User: The target is a bacterial ferredoxin: MTEQKWQITVDREQCLGSGMCVGMAPEHFTLVDGRSSPIADTVAPDEFVVDAAESCPIEAIRVLAADTGEVIAPGP

The starting antibody Fv, with its heavy (H:) and light (L:) chains each numbered sequentially, is: VH: QVQLVQSGAEVKKPGASVKVSCKAFGYDFTKYYYHWVRQAPGQGLEWVGWIRPRGGIINYAQKFQGRVTMTRDTSISTAYMELSRLRSDDTAVYYCARIRYFKNGFDIWGQGTMVTVSS VL: DIQMTQSPSSVSASVGDRVTIACRASESVFNRLNWYQQRPGKAPQLLIYAASNLKSGVPSRFSGSGSGTDFTLTINSLQPEDFATYYCQQSLTLHFTFGGGTKLEIK

Folding the sequences together gives this model.
Amino acid sequence: MTEQKWQITVDREQCLGSGMCVGMAPEHFTLVDGRSSPIADTVAPDEFVVDAAESCPIEAIRVLAADTGEVIAPGP
Amino acid sequence: QVQLVQSGAEVKKPGASVKVSCKAFGYDFTKYYYHWVRQAPGQGLEWVGWIRPRGGIINYAQKFQGRVTMTRDTSISTAYMELSRLRSDDTAVYYCARIRYFKNGFDIWGQGTMVTVSS
Amino acid sequence: DIQMTQSPSSVSASVGDRVTIACRASESVFNRLNWYQQRPGKAPQLLIYAASNLKSGVPSRFSGSGSGTDFTLTINSLQPEDFATYYCQQSLTLHFTFGGGTKLEIK
């Protein structure tokens, strides 16, 4: 049985370097050259990844179900 | 049913420390971030900092860095704020408030804890 | 930190009046602006989040508008229970900041 995984992407050109996602979920995000970057781009489901994506002021973070490509966060 | 209940009023002397508790009822404590906001008598709201219970992740306002410590005990669904080296201008009501998505604001606040610092 | 400036600092109004309260951020906060109401002796309560979204249970006479640096809270047809202090708060950064407050008093 395949474990569910999430794919994290960050549009670094949109990211303003506010530090929101790194501050909220330091297990999953770090700053690279002043921009947010996922520490691992495929992870087990974790609500704090969703919290960071939903809190991002310009929606630079996308979280997708790795098996289906469906958007987990941010919501509409 | 969903609420935050804070510890009672405190009277302290300058130089002492105070620890305020904030207990969550009616929901999963670990799903939220807990912010502390204070209000000096007759004044506006001042943000102090926040804690994420899982992992104990903290972020403090620069003004309080070095004097404030935020902790939690997940087994009793309680967040804490401790402020040390108290001075008279720390006299304020201290509120805790919860938030999940930072864009959504603080939907539940504690009732506030009055901390009075006087000689 | 992002400074939030509210105006006016106080306003006197009568029941039934329309009141507007302004909030200006020192830099763009996009739509990351919340409004709170605080009645005397009580904790603040959320009214509006993300500039214009009414919290569930808040009367429809309250509305928010604006984006970027300039925001407005509007109360249509003021009621007796609306006499309180109102705060804006930016939620763009990890270090939240509040406006100085606007006290709404009965004329």

Advisor: Every structure and binding outcome here is a computed prediction, and nothing is measured.

User: L:Phe30 rests against the target's Leu16 and Ile58. Does L:F30Y leave binding intact?

Advisor: Yes, predicted binding is essentially untouched. Tyrosine meets the same two residues, so the ring probably does the work and the hydroxyl adds little. The starting design remains the parent sequence, which changes only when a variant improves on it.

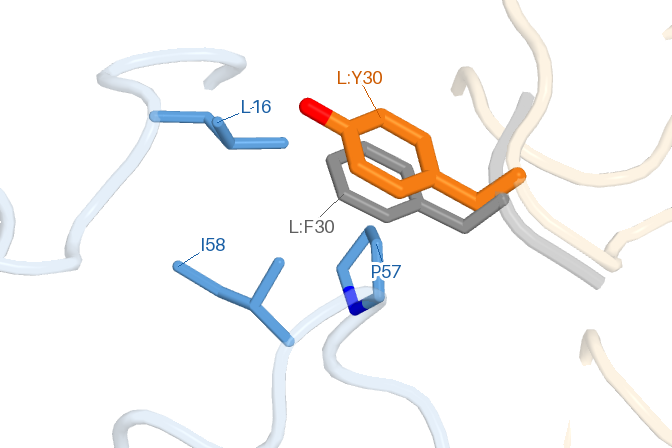
L:F30Y beside Leu16, Pro57 and Ile58, with the old side chain gray, the new one orange and target residues blue. Dashes in these pictures mark polar contacts in a single prediction; the text goes by what most predictions agree on, which may be fewer bonds.

User: H:Phe102 lies on the target's Met20 and Met24, and its backbone hydrogen-bonds to Ser55. Claim: H:F102W binds better than the parent sequence. Agree or disagree?

Advisor: Disagree; it is modelled as about equal. Tryptophan keeps those contacts and adds packing against Ser55, but H:Arg54 and H:Lys103 each lose a polar contact, which may cancel the gain.

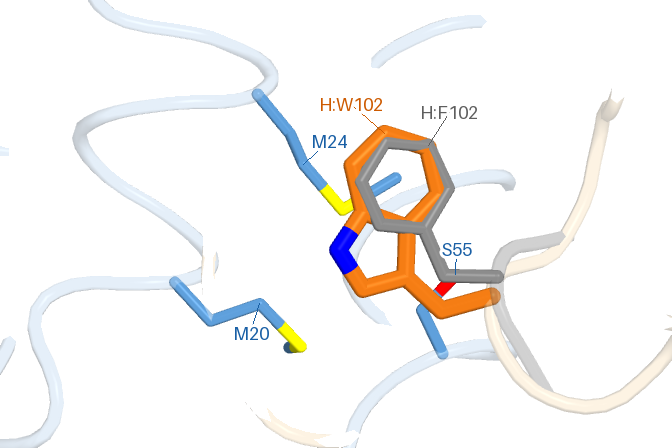
H:F102W with target Met20, Met24 and Ser55.

User: H:Tyr101 leans on the target's Asp51 and Glu54. I wonder whether H:Y101F makes a weaker binder.

Advisor: Not weaker in the predictions, just equivalent. Phenylalanine covers both residues and also reaches the target's Val50, suggesting that the hydroxyl is dispensable.

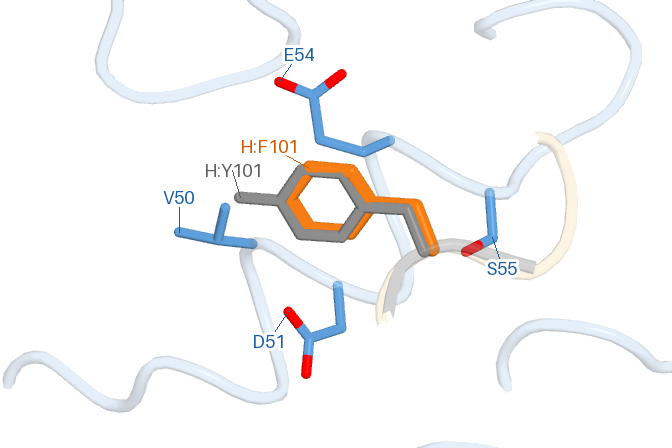
H:Y101F near target Val50, Asp51 and Glu54.

User: H:Lys103 lies along the target's Glu54, forming a salt bridge and a hydrogen bond to its backbone. So if I introduce H:K103R, does binding go down?

Advisor: No, it is predicted to hold steady. Arginine reproduces these interactions, so either long, positive side chain seems to suit this glutamate.

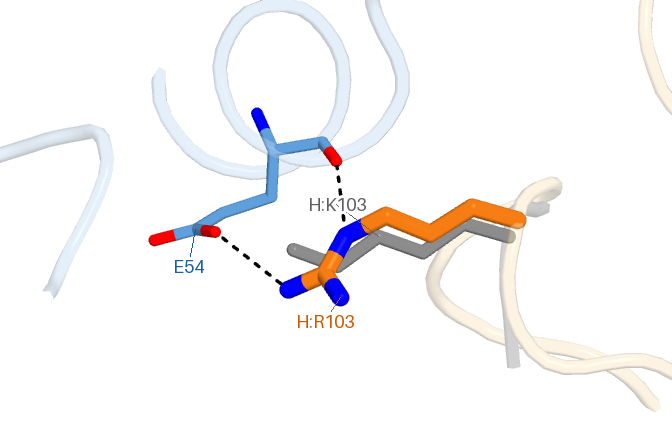
H:K103R beside target Glu54.

User: H:Tyr33 touches the target's Met24 and hydrogen-bonds to its backbone. H:Arg54 pairs with target Glu27 and Asp46 and rests on Phe48, while H:Arg100 pairs with Asp51. For H:Y33I + H:R54F + H:R100K, which way does binding move?

Advisor: Downward: predicted binding deteriorates. The antibody cannot be placed reliably, so its new contacts are unknown. Removing a hydrogen-bond donor and a positive charge facing acidic residues could explain this, but no single replacement can be blamed.

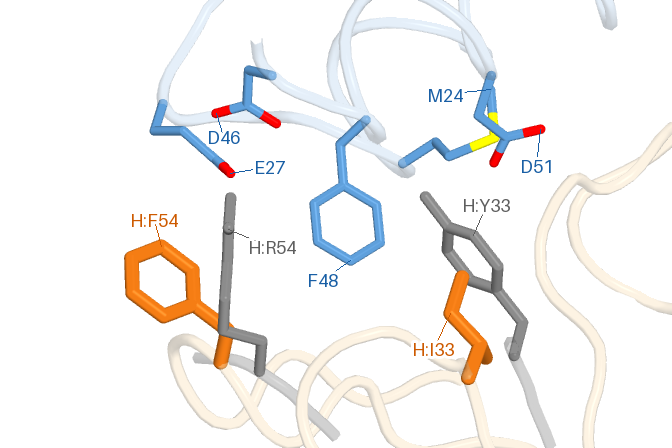
H:Y33I + H:R54F among target Met24, Glu27, Asp46 and Phe48.

User: L:Arg32 hydrogen-bonds to the backbone of the target's Cys56 and touches Pro57. Does binding survive L:R32V?

Advisor: Yes, computed binding is essentially unchanged. Valine still touches Pro57, although the hydrogen bond goes, as do the salt bridges from H:Arg54 to target Glu27 and H:Lys103 to Glu54. The contacts do not explain why these losses are tolerated.

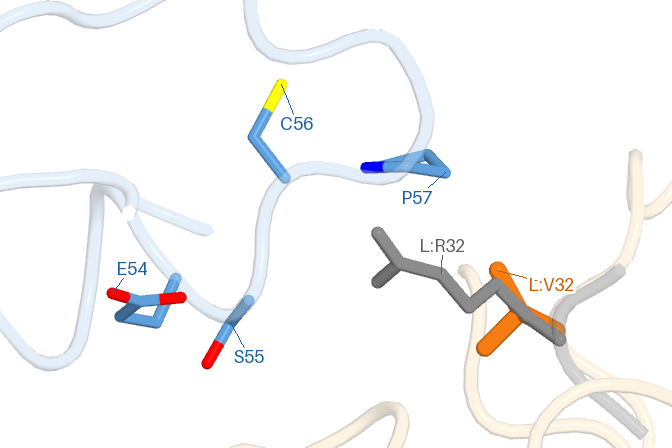
L:R32V beside target Glu54, Ser55, Cys56 and Pro57.

User: L:Leu94 covers the target's Gly19, Met20 and Gly23. Claim: L:L94Q is a better binder than the parent sequence. Agree or disagree?

Advisor: Disagree; the prediction is about equal. Glutamine only grazes those residues and Met24, and H:Arg54 loses its salt bridge to target Glu27. Close packing at L:94 apparently contributes little.

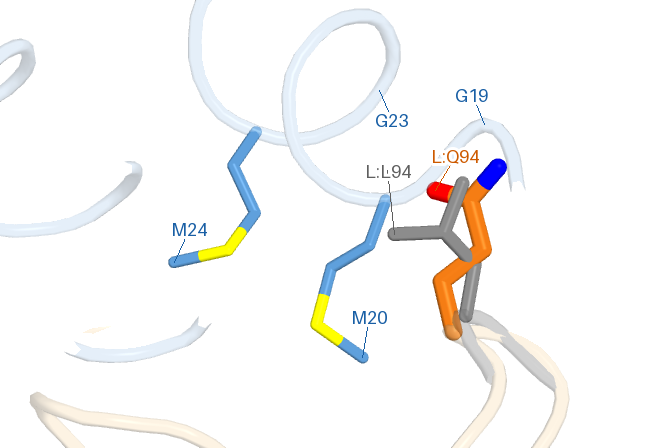
L:L94Q with target Gly19, Met20, Gly23 and Met24.

User: H:Arg52 hydrogen-bonds to the target's Met24 backbone, pairs with Glu27 and touches Phe48. Can you tell me whether H:R52Q weakens binding?

Advisor: It is predicted to be stronger, in fact, and this variant becomes the parent sequence. Glutamine keeps only the Phe48 contact, and H:Trp50 leaves target Gly23. Meanwhile H:Tyr33 moves its hydrogen bond from target Met24 to Asp51, and H:Arg54 now pairs with Glu47 and Asp51. The benefit may come from these neighbors settling differently.

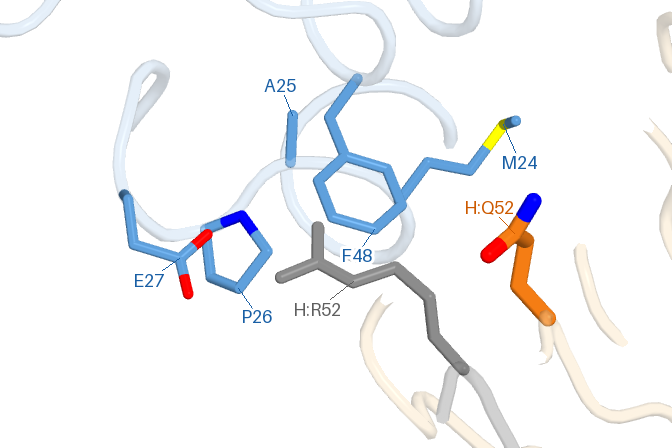
H:R52Q near target Met24, Glu27 and Phe48.

User: In this parent sequence, H:Phe102 still contacts the target's Met20, Met24 and Ser55. If I introduce H:F102W now, does binding go down?

Advisor: Yes, predicted binding drops. The antibody docks differently, with tryptophan against target Cys56, Pro57 and Glu59 and a backbone-to-backbone hydrogen bond to Glu54. The same replacement is neutral alongside H:Arg52, so whether the larger ring stays on the methionines seems to depend on its surroundings.

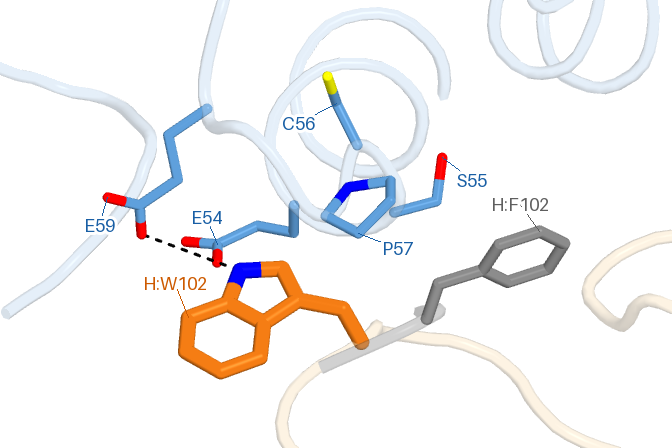
H:F102W near target Glu54, Cys56, Pro57 and Glu59, with the old binder overlaid on the new pose.

User: H:Arg54 pairs with the target's Glu47 and Asp51 and touches Phe48, H:Lys103 pairs with Glu54, and L:Phe30 covers Leu16, Pro57 and Ile58. For H:R54Y + H:K103H + L:F30W, indicate the direction of any change in binding.

Advisor: Sharply downward: modelled binding is far worse, and no dependable arrangement of the complex emerges. Giving up two positive side chains against an acidic surface is a plausible cause, although the bulkier L:Trp30 may contribute.

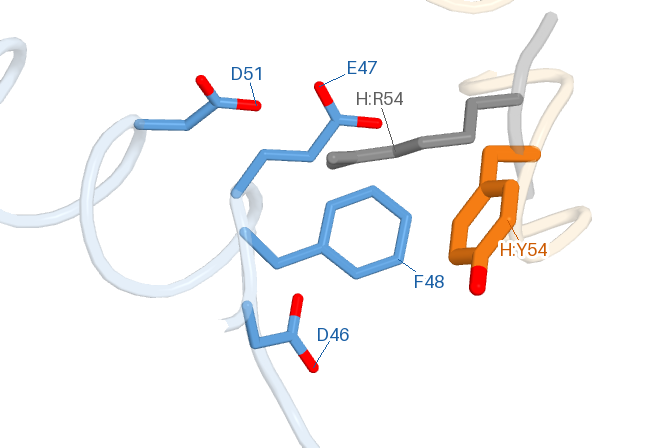
H:R54Y with target Asp46, Glu47, Phe48 and Asp51.

User: H:Gln52 touches the target's Phe48, H:Arg54 engages Glu47, Phe48 and Asp51, and H:Ile58 has no consistent partner. Does H:Q52R + H:R54Q + H:I58T leave binding intact?

Advisor: No, it impairs predicted binding. H:Arg52 regains its bonds to target Met24 and Glu27, and H:Tyr33 swings back from Asp51 to the Met24 backbone. H:Gln54 touches Phe48 but forms no salt bridges. The cost could come from that lost charge or from undoing H:R52Q, and H:Thr58 still has no lasting contact.

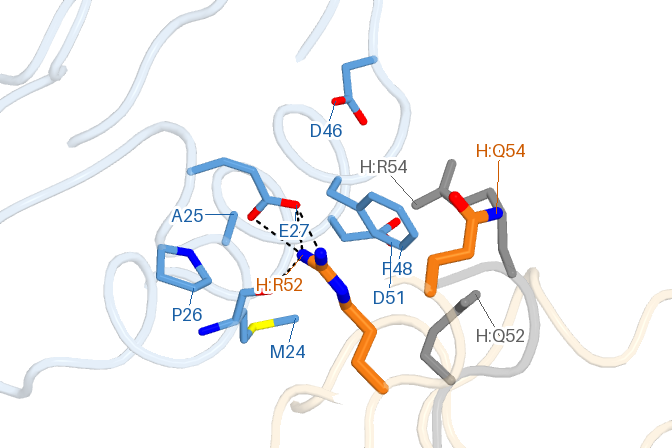
H:Q52R + H:R54Q among target Met24, Glu27, Asp46 and Phe48.

User: L:Phe30 sits on the target's Leu16, Pro57 and Ile58. Claim: L:F30S binds better than the parent sequence. Agree or disagree?

Advisor: Disagree; it is expected to bind worse. Serine makes no persistent contact with the target. Since tyrosine is tolerated in the starting design, this hydrophobic patch probably needs a large side chain with a nonpolar face.

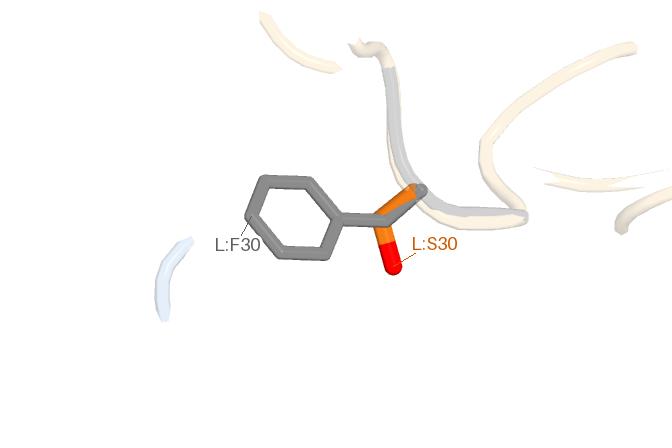
L:F30S with the old binder overlaid on the new pose and no target residue close enough to draw.

User: H:Ile57 touches the target's Phe48 in the parent sequence. I wonder whether H:I57V gives a weaker binder.

Advisor: Yes, a weaker binder by prediction. The antibody shifts, putting valine against target Gly19, Val22 and Gly23. H:Tyr33 leaves target Asp51 for Met20 and Ser55, and H:Gln52 loses Phe48. Isoleucine's extra carbon may help hold this part of the interface in register.

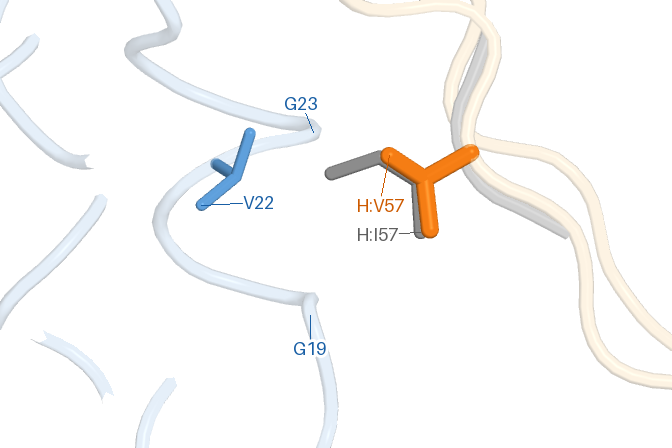
H:I57V near target Gly19, Val22 and Gly23, with the old binder overlaid on the new pose.

User: H:Gln52 touches the target's Phe48, H:Tyr101 leans on Asp51 and Glu54, and H:Phe102 contacts Met20, Met24 and Ser55. So if I introduce H:Q52R + H:Y101N + H:F102W, does binding go down?

Advisor: No, predicted binding goes up, making this the new parent sequence. H:Asn101 hydrogen-bonds to target Asp51, while H:Trp102 covers both methionines and Ser55 and keeps the backbone hydrogen bond. H:Arg52 and H:Tyr33 bond to the target's Met24 backbone again, and both H:Arg52 and H:Arg54 pair with Glu27. Tryptophan alone helps in neither earlier background, so a smaller, polar neighbor may let it fit better, though no variant isolates the asparagine.

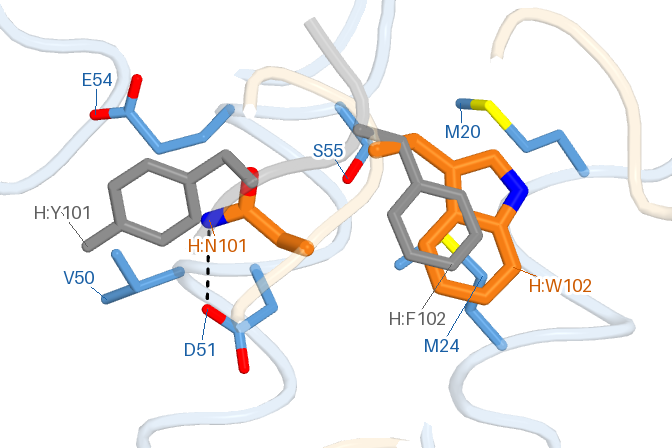
H:Y101N + H:F102W with target Met20, Met24, Asp51 and Ser55.

User: H:Trp102 covers the target's Met20, Met24 and Ser55. L:Arg32 now bonds to the target backbone at Glu54, Ser55 and Cys56, and both it and L:Leu92 touch Pro57. For H:W102Y + L:R32L + L:L92F, which way does binding move?

Advisor: Downward: computed binding deteriorates greatly. H:Tyr102 keeps tryptophan's partners and L:Phe92 adds target Leu16 and Ser18, but L:Leu32 retains only Pro57. The H:Asn101 hydrogen bond and H:Lys103 salt bridge also disappear. Extra packing may fail to repay the polar losses, but L:R32V is tolerated in the starting design, so L:R32L cannot simply take the blame.

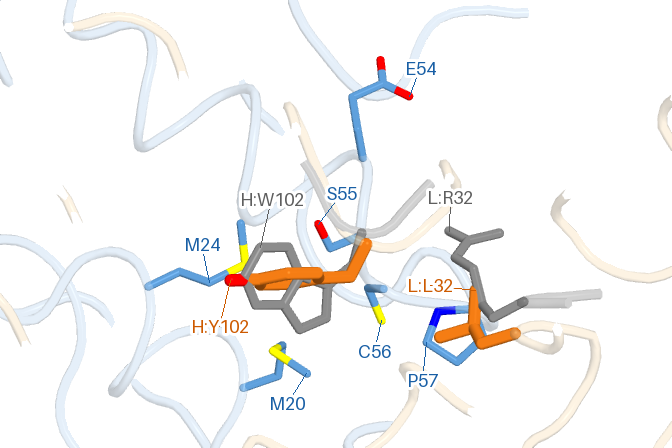
H:W102Y + L:R32L near target Met20, Met24, Ser55 and Pro57.

User: With H:Trp102 on the target's Met20, Met24 and Ser55, does H:W102R leave binding intact?

Advisor: No, it severely impairs predicted binding. Arginine reaches the same residues and keeps the backbone hydrogen bond, while L:Phe30 loses target Leu16. So small a change in contacts hardly explains the fall. More likely, burying a charge against methionines is costly where an aromatic ring is comfortable.

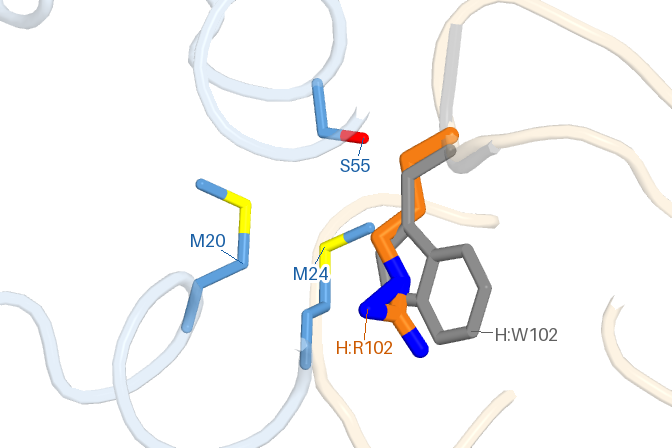
H:W102R beside target Met20, Met24 and Ser55.

User: H:Arg100 forms a salt bridge with the target's Asp51. Claim: H:R100K binds better than the parent sequence. Agree or disagree?

Advisor: Agree, it is predicted to bind better, and it is carried forward. Lysine pairs with both Glu47 and Asp51 on the target, perhaps because its compact charged tip fits between them. This hints that the earlier loss with H:Y33I + H:R54F + H:R100K stems from the other replacements, although the background differs.

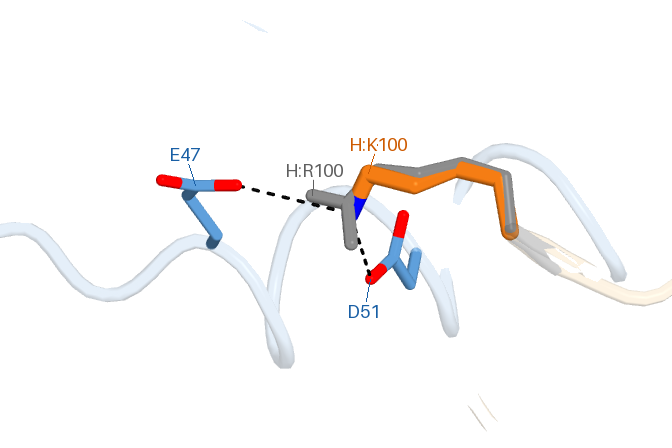
H:R100K with target Glu47 and Asp51.

User: Which design comes out best overall?

Advisor: The one differing from the start by H:R100K + H:Y101N + H:F102W, with H:Arg52 restored. Its interface is modelled with confidence, and it is predicted to bind far better than the start: VH: QVQLVQSGAEVKKPGASVKVSCKAFGYDFTKYYYHWVRQAPGQGLEWVGWIRPRGGIINYAQKFQGRVTMTRDTSISTAYMELSRLRSDDTAVYYCARIKNWKNGFDIWGQGTMVTVSS VL: DIQMTQSPSSVSASVGDRVTIACRASESVFNRLNWYQQRPGKAPQLLIYAASNLKSGVPSRFSGSGSGTDFTLTINSLQPEDFATYYCQQSLTLHFTFGGGTKLEIK

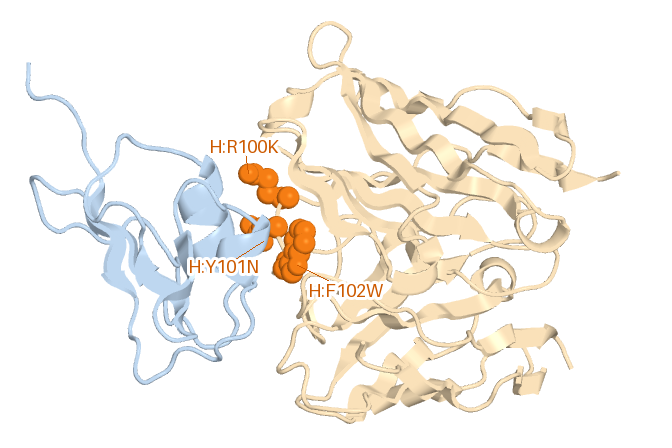
The whole final complex, with the target pale blue, the binder pale orange and side chains that differ from the start as orange spheres.

User: What does this target want from a binder?

Advisor: The predictions favor aromatic rings on its hydrophobic patches and positive charges facing its acidic residues. H:102 wants a ring against target Met20 and Met24, with tryptophan favored in the company of H:Arg52 and H:Asn101. L:30 wants phenylalanine or tyrosine against target Leu16 and Ile58.

Around these, H:Lys100 meets target Glu47 and Asp51, H:Arg54 meets Glu27 and Asp46, and lysine or arginine at H:103 meets Glu54. H:Tyr33, H:Arg52 and L:Arg32 hydrogen-bond to the target's backbone, though both arginines are replaceable in the starting design.

The predictions argue against a positive charge at H:102, a small polar residue at L:30, shortening H:Ile57, and combinations that strip the charge from H:54. They also favor judging neighbors together, since one replacement can be neutral, harmful or part of an improvement depending on what surrounds it.